Side-chain changes in a minibinder against an aphid TauD/TfdA-like protein

The target was a TauD/TfdA-like domain-containing protein from Aphidinae, possibly a single domain of it: MATAFHHFMETMKNVILLHCIIQPESSGGESEVTDGLSVCDRLKEMDEDCYKTLSSVPVRWIDRGHDGGYNFHNVYVSPVICEDSCGNVKRINFSEHHRDSKFPVSIDRVHIWYDAIEKFVKIAYNEKIISTFKMKPGDILTFDNHRVLHGRKGYQGSRLLIGGYLDWDLIKSRTRVLQSQLSNTNIN

The starting design was a 64-residue minibinder: MKLTVRGFRFENDDSEPPPFLLIRIPNPLEYSLEEVKELAIEARAIANALRIKDGEDVEIEIER

The predicted pose of the binder on its target:
């Protein structure tokens, strides 16, 4: 069973775009989407110690590759659950693909972390929380990567999605302009 | 151009923009990645401004 959740971001860009070009006709390849805030709330209710572990133990997130004609090797250190100064969940970082196995904490804290993340993932796959759908060629999936956990089921055959980042501030700015225009259109 | 949008707002969520949006464009191979990004920004902004309903397919029009 293949599970892929969330890609992390170091910068202000927090909106992911996935554009489906090729999707196999067979079963499989469905997108899986879960509200990470709901997962955090349920984990906190079920096992507050696990929640505190995931909000305090730092994890190294590594993203390596080639983009725009240059190589990159980004390292971002954060807990899975990032809280703001008020104790509200600000950001969720989780990608097993990008997780470094090395922790900057004692081995005892590491074992506790693995137990906690297992519970987190189990909640994320709860049938009452998760949304499952199959993208078709031409589909664009866009989501808040600081909140939304994204995965994909296994598949056979050819699949091609291309991805990018959108500027959240540009989306908000454009939204405000359009909202103002709609208000002016309604003026008699 | 016309495209179909489905937005998802999670339970007890009033956030703007919606955290999750599925967009379907016609003739997808006609567009570069940068054009797709521009369409996605505009589609998300229009969907937000119209306050589209959770899980509903809505057709919207974008100026090119």
């Amino acid at each position: 069973m293949a599970t892929a959740f969330h890609h992390f971001m170091e910068t202000m860009k927090n909106v992911i775009l996935l554009h489906c070009i090729i999707q196999p006709e067979s079963s499989g390849g469905e997108s899986e989407v879960t509200d990470g805030l709901s997962v955090c709330d349920r984990l906190k209710e079920m096992d507050e110690d696990c929640y505190k572990t995931l909000s305090s133990v730092p994890v190294r997130w590594i993203d390596r590759g080639h983009d725009g004609g240059y190589n990159f090797h980004n390292v971002y250190v954060s807990p899975v659950i990032c809280e703001d100064s008020c104790g509200n969940v600000k950001r969720i970082n989780f990608s097993e693909h990008h997780r470094d196995s090395k922790f900057p904490v004692s081995i005892d804290r590491v074992h506790i972390w693995y137990d906690a993340i297992e519970k987190f993932v189990k909640i994320a796959y709860n049938e009452k929380i998760i949304s499952t759908f199959k993208m078709k060629p031409g589909d664009i999936l866009t989501f808040d990567n600081h909140r939304v956990l994204h995965g994909r089921k296994g598949y056979q055959g050819s699949r091609l999605l291309i991805g990018g980042y959108l500027d959240w501030d540009l989306i908000k700015s454009r939204t405000r302009v359009l909202q103002s225009q709609l208000s002016n259109t309604n003026i008699n | 151009m016309k495209l179909t949008v489905r937005g998802f707002r999670f339970e007890n969520d009033d956030s703007e923009p919606p955290p999750f949006l599925l967009i379907r464009i016609p003739n997808p191979l006609e567009y570069s990645l940068e054009e797709v990004k521009e369409l996605a920004i505009e589609a998300r902004a229009i969907a937000n401004a119209l306050r589209i309903k959770d899980g509903e397919d809505v057709e919207i029009e974008i100026e090119r």

The binder's second strand ran along target residues G138 to D144, held by backbone hydrogen bonds, while the preceding loop reached target D35, R147 and W168. Its first helix lay across the target's strands and against a target helix bearing I171, R174, T175 and L178. All structures and binding outcomes were predicted by computer, and none was measured. Each design was built on, and compared with, the best one so far, called the reference.

1. F10Y with E42Q left computed binding about level. In the binder's loop, Y10 kept contact with target D35 but exchanged T34 and V148 for S38. On the helix, Q42 gave up the salt bridge to target R174, and binder E38 formed one instead, possibly compensating. Neither change was kept.

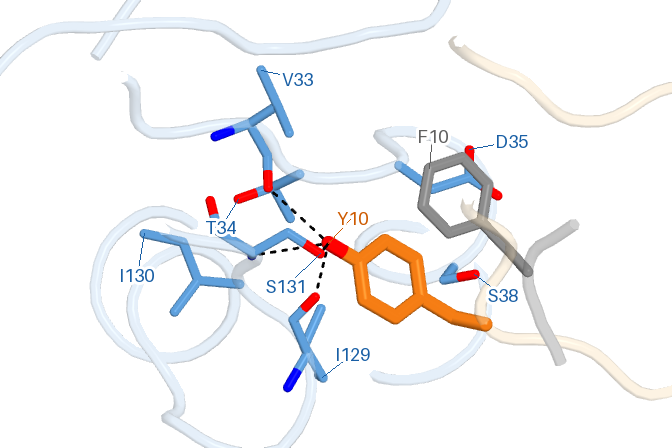
F10Y near target T34, D35 and S38, with the old side chain gray, the new one orange and target residues blue. In every panel, a dashed line is a polar contact in that particular model; the text counts only contacts that most of the models share.

2. E42Q alone ranked about the same as the reference. The neutral amide hydrogen-bonded to target R174, binder E38 again supplied the salt bridge, and binder I41 also met the arginine. The charge at position 42 thus appeared replaceable, but the reference stayed.

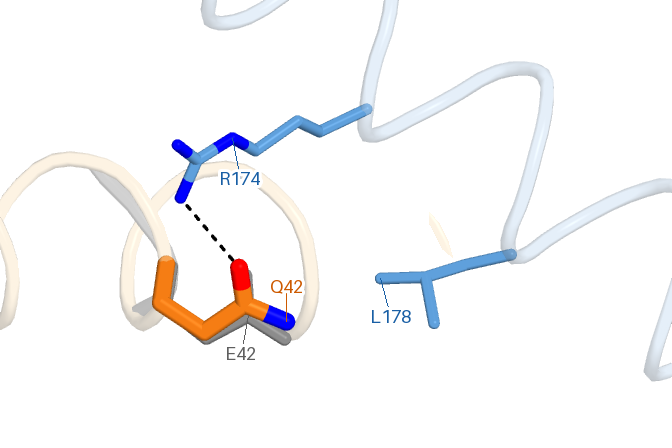
E42Q beside target R174 and L178.

3. F10L with E42S made no clear difference to computed binding and was not retained. The smaller L10 lost target T34, D35 and V148 and touched S38, while binder D13 came near the like-charged target D35. S42 hydrogen-bonded to target R174, with binder E38 providing the counter-charge.

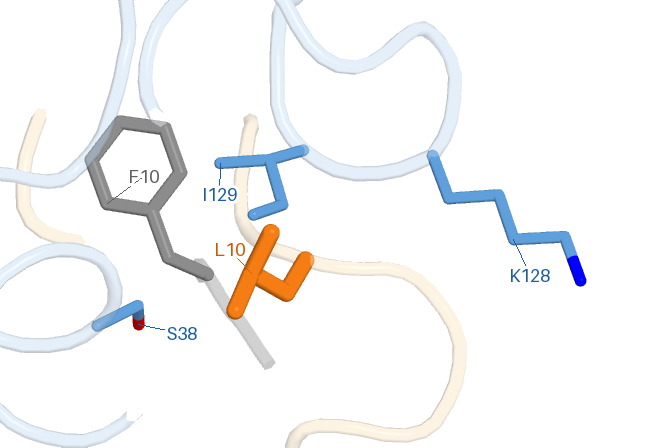
F10L near target S38, K128 and I129, with the old binder overlaid on the new pose.

4. With I41T, computed binding went up. This helix position had touched target L166 and I171, and as threonine it touched L170 and I171. A smaller, more polar branched side chain may have fitted more easily against the target helix, although the contacts alone did not explain the gain. This design became the reference.

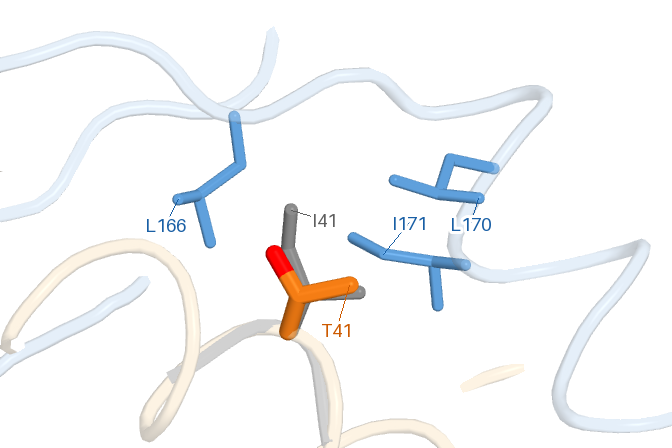
I41T among target L166, L170 and I171.

5. L50N left the rank essentially unchanged and was set aside. Leucine and asparagine both only grazed target L182, so this outlying helix position probably had little hydrophobic contact to lose.

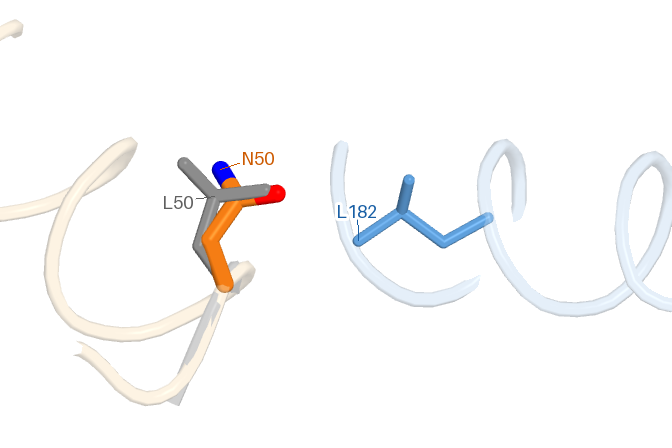
L50N near target L182.

6. P18L with F20M made the binder more likely to bind, by the model. Loop residue L18 brushed target W168, where proline had made no lasting contact. On the strand, M20 kept target V33, L141 and F143 but lost F133. Binder P17, L22 and R44 gained contacts with target K172, L141 and W168, respectively. A flexible methionine or a less constrained loop may have let the binder settle closer, but their effects were not separated. Both changes entered the reference.

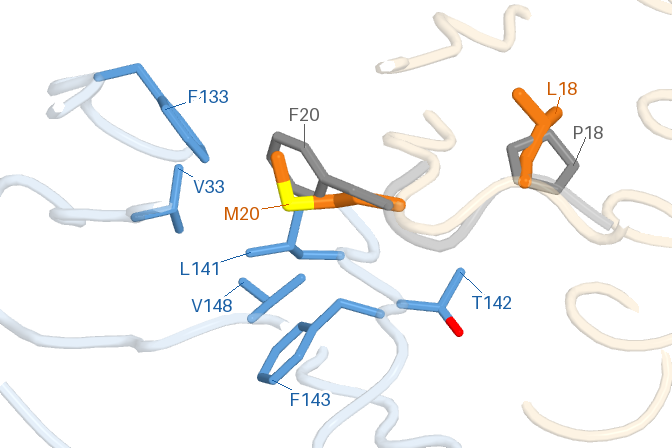
F20M and P18L, shown with target V33, F133, L141 and F143.

7. After L33M, computed binding held steady. Either hydrophobic side chain at this helix position rested against target I162. Binder F8 gained target F133 and binder K37 lost target G164, with no evident net benefit, so L33 stayed.

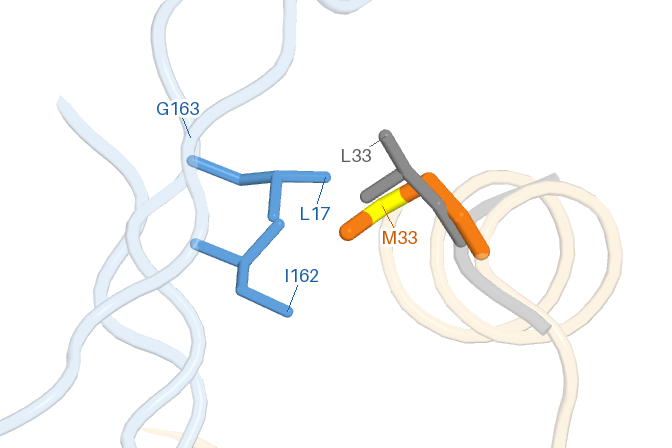
L33M near target L17, I162 and G163.

8. M20F with L50R ranked lower and was dropped. The restored phenylalanine regained target F133 but lost F143, and binder L22 lost target L141. R50, like leucine, only skimmed target L182. This suggested that the rigid ring suited the hydrophobic patch less well than methionine, though a cost from the added positive charge could not be excluded.

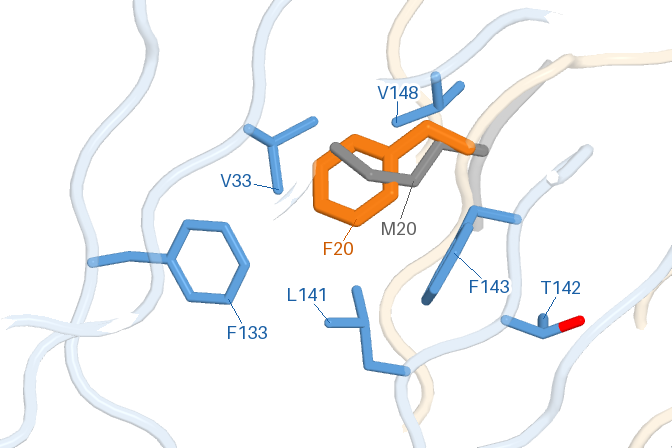
M20F among target V33, F133, L141 and F143.

9. With E42L, computed binding went down sharply, and the change was discarded. Leucine lost the salt bridge to target R174 and made no stable target contact. Unlike the glutamine and serine designs, this one gained no replacement bridge from binder E38, so the arginine's loss of a polar partner was a plausible cause. Binder P17, I25 and K37 also lost contacts.

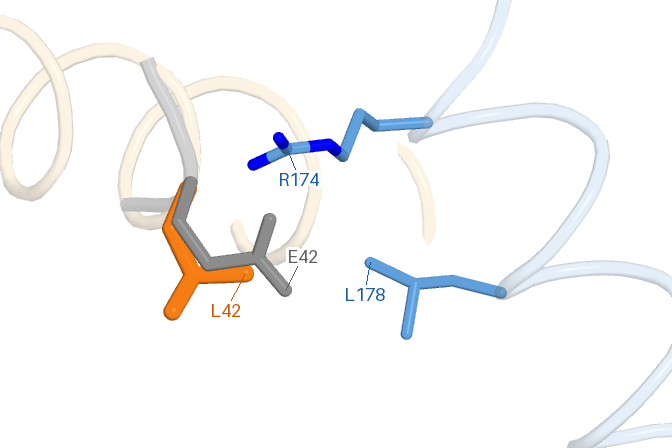
L42 from the E42L change beside target R174 and L178.

10. A49V left the design about as likely to bind, by the model. Valine stayed against target L178 but lost Q179, while binder A45 gained target T175 and binder P17 lost target K172. The extra bulk on the helix seemed tolerated without helping, and A49 remained.

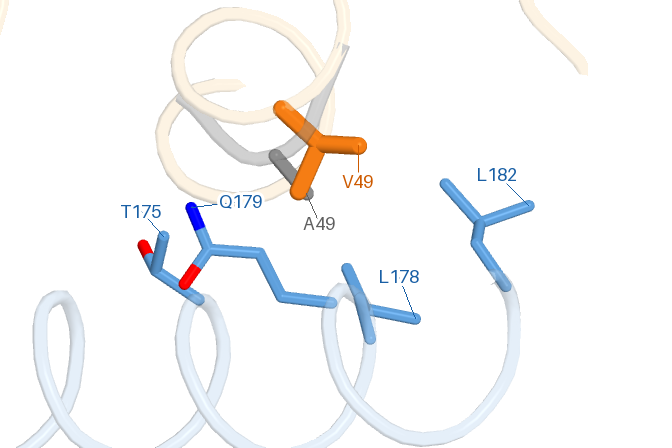
A49V near target T175, L178, Q179 and L182.

11. P28I with E42Q ranked level with the reference and was not adopted. In the loop after the strand, isoleucine touched target G138 as proline had. Q42 made only marginal contact with target R174, but binder E38 formed a salt bridge to it and binder T41 lay against it. Binder I25 and K37 lost contacts with target G138 and G164.

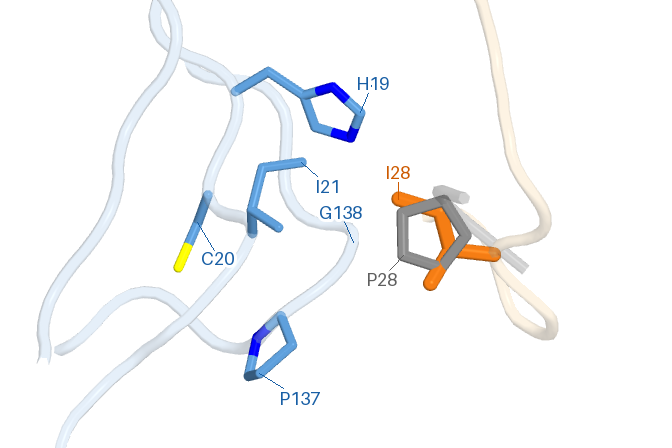
P28I near target I21, P137 and G138.

12. T41I with D54N produced no clear shift in computed binding, so the reference stood. I41 touched target L166 as well as L170 and I171, while binder A40 lost L166. Loop position 54 had no consistent target contact in either form. The earlier advantage of threonine may therefore have depended on the surrounding sequence, or been masked here by D54N.

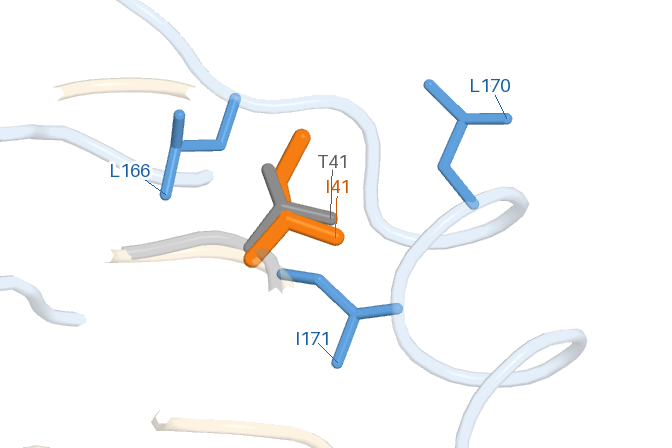
T41I among target L166, L170 and I171.

13. P19I with R44K was less likely to bind, by the model, and was rejected. I19 preserved the backbone hydrogen bond to target D144 and added contacts with R147 and V148. On the helix, R44 had hydrogen-bonded to the side chain and backbone of target T142 and touched V15, W168 and I171; K44 retained only I171. Binder D13 also lost its salt bridge to target R147. Lysine lacks arginine's flat, multi-donor head, a likely reason for the decline, although the two changes were not tested apart.

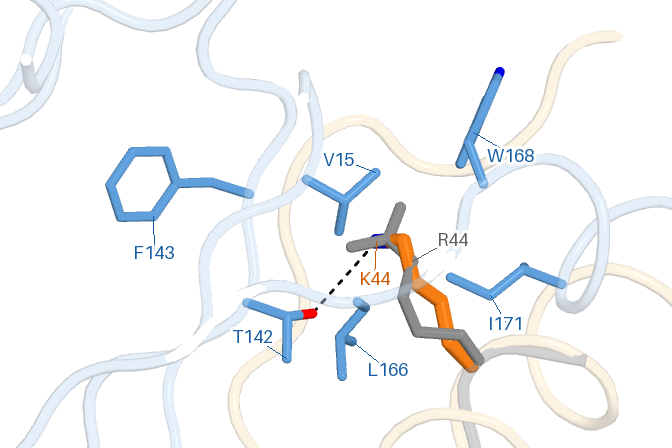
R44K among target V15, T142, W168 and I171.

14. P19K with I23R ranked far lower and was not carried forward. K19 lost the backbone hydrogen bond to target D144 and lay against V33 and F143 instead. R23 lost both the backbone bond and the side-chain contact with target I140, only brushing D139. Two positive side chains at a largely hydrophobic surface apparently disturbed the strand pairing, but neither could be blamed individually.

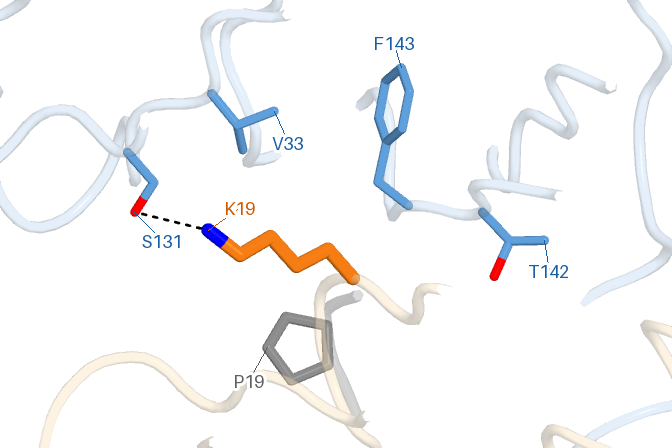
P19K near target V33, T142 and F143, with the old binder overlaid on the new pose.

15. I46L had no appreciable effect on rank. Both isomers lay against target L178, suggesting that this helix position was insensitive to where the side chain branched. I46 was retained.

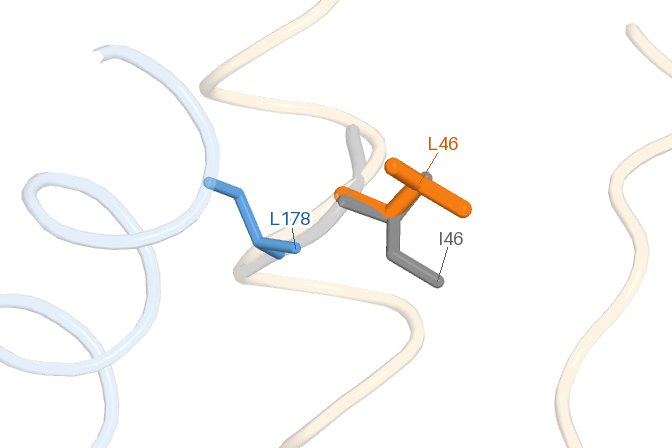
I46L beside target L178.

16. With I25M, computed binding went up. At the end of the binder strand, methionine kept contact with target I140 but lost the backbone hydrogen bond and other contact with G138, and binder K37 lost target G164. An unbranched side chain may have fitted I140 better, but these losses did not account for the improvement. The design became the reference.

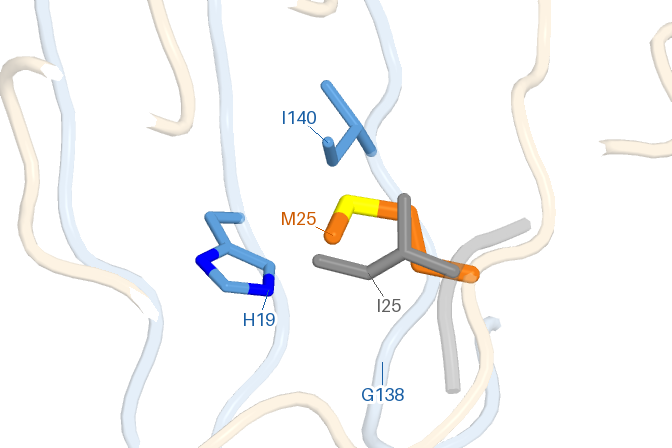
I25M near target H19, G138 and I140.

17. E42Q, on this reference, left computed binding much as it was. Q42 hydrogen-bonded to target R174, binder E38 took over the salt bridge and binder T41 touched the arginine, while binder L33 lost target I162. E42 stayed.

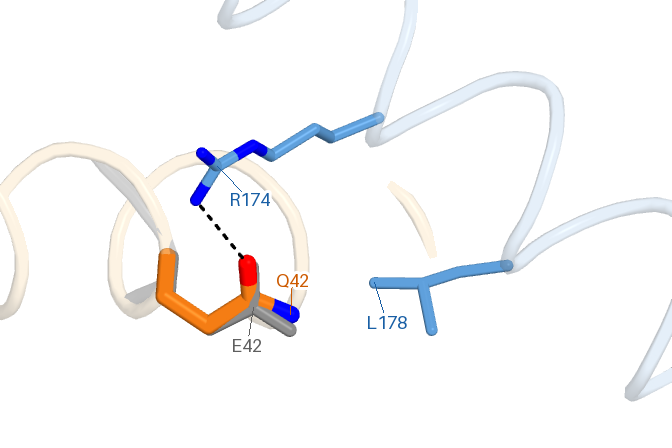
E42Q with target R174 and L178.

Design 16 was the best overall. It carried P18L, F20M, I25M and I41T, ranked far higher than the start, and had a confidently predicted interface.

Its sequence was: MKLTVRGFRFENDDSEPLPMLLIRMPNPLEYSLEEVKELATEARAIANALRIKDGEDVEIEIER

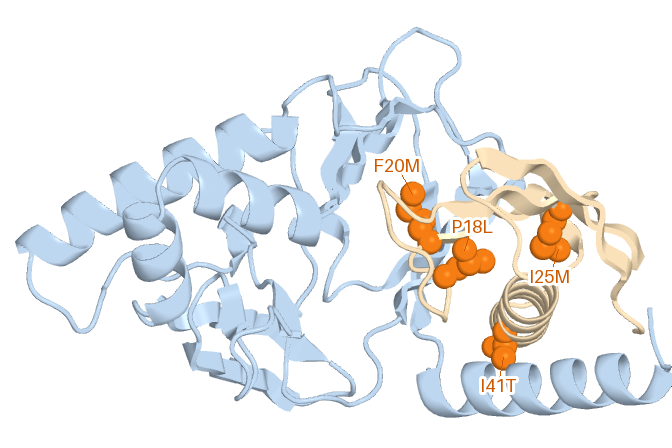
The whole final complex, with the target pale blue, the binder pale orange and side chains that differ from the start as orange spheres.

The predictions favored a binder that paired backbone to backbone with target D144, T142 and I140 through positions 19, 21 and 23. Hydrophobic side chains suited this strand: methionine at 20, introduced with L18, against target V33, L141 and F143, and isoleucine at 23 and methionine at 25 against target I140. Binder D13 and R24 flanked this region with salt bridges to target R147 and D139, though neither was varied.

On the binder helix, the predictions favored arginine at 44, hydrogen-bonded to target T142, and a polar partner for target R174, either E42 or glutamine or serine there backed by E38. Threonine at 41 suited target L170 and I171, with some doubt about its margin over isoleucine. Aliphatic residues at 46 and 49 covered target L178, and the changes tried there and at 10, 28 and 33 made little difference. The changes to avoid, by the model, were leucine at 42 and the paired positive charges at 19 and 23, followed by P19I with R44K and M20F with L50R.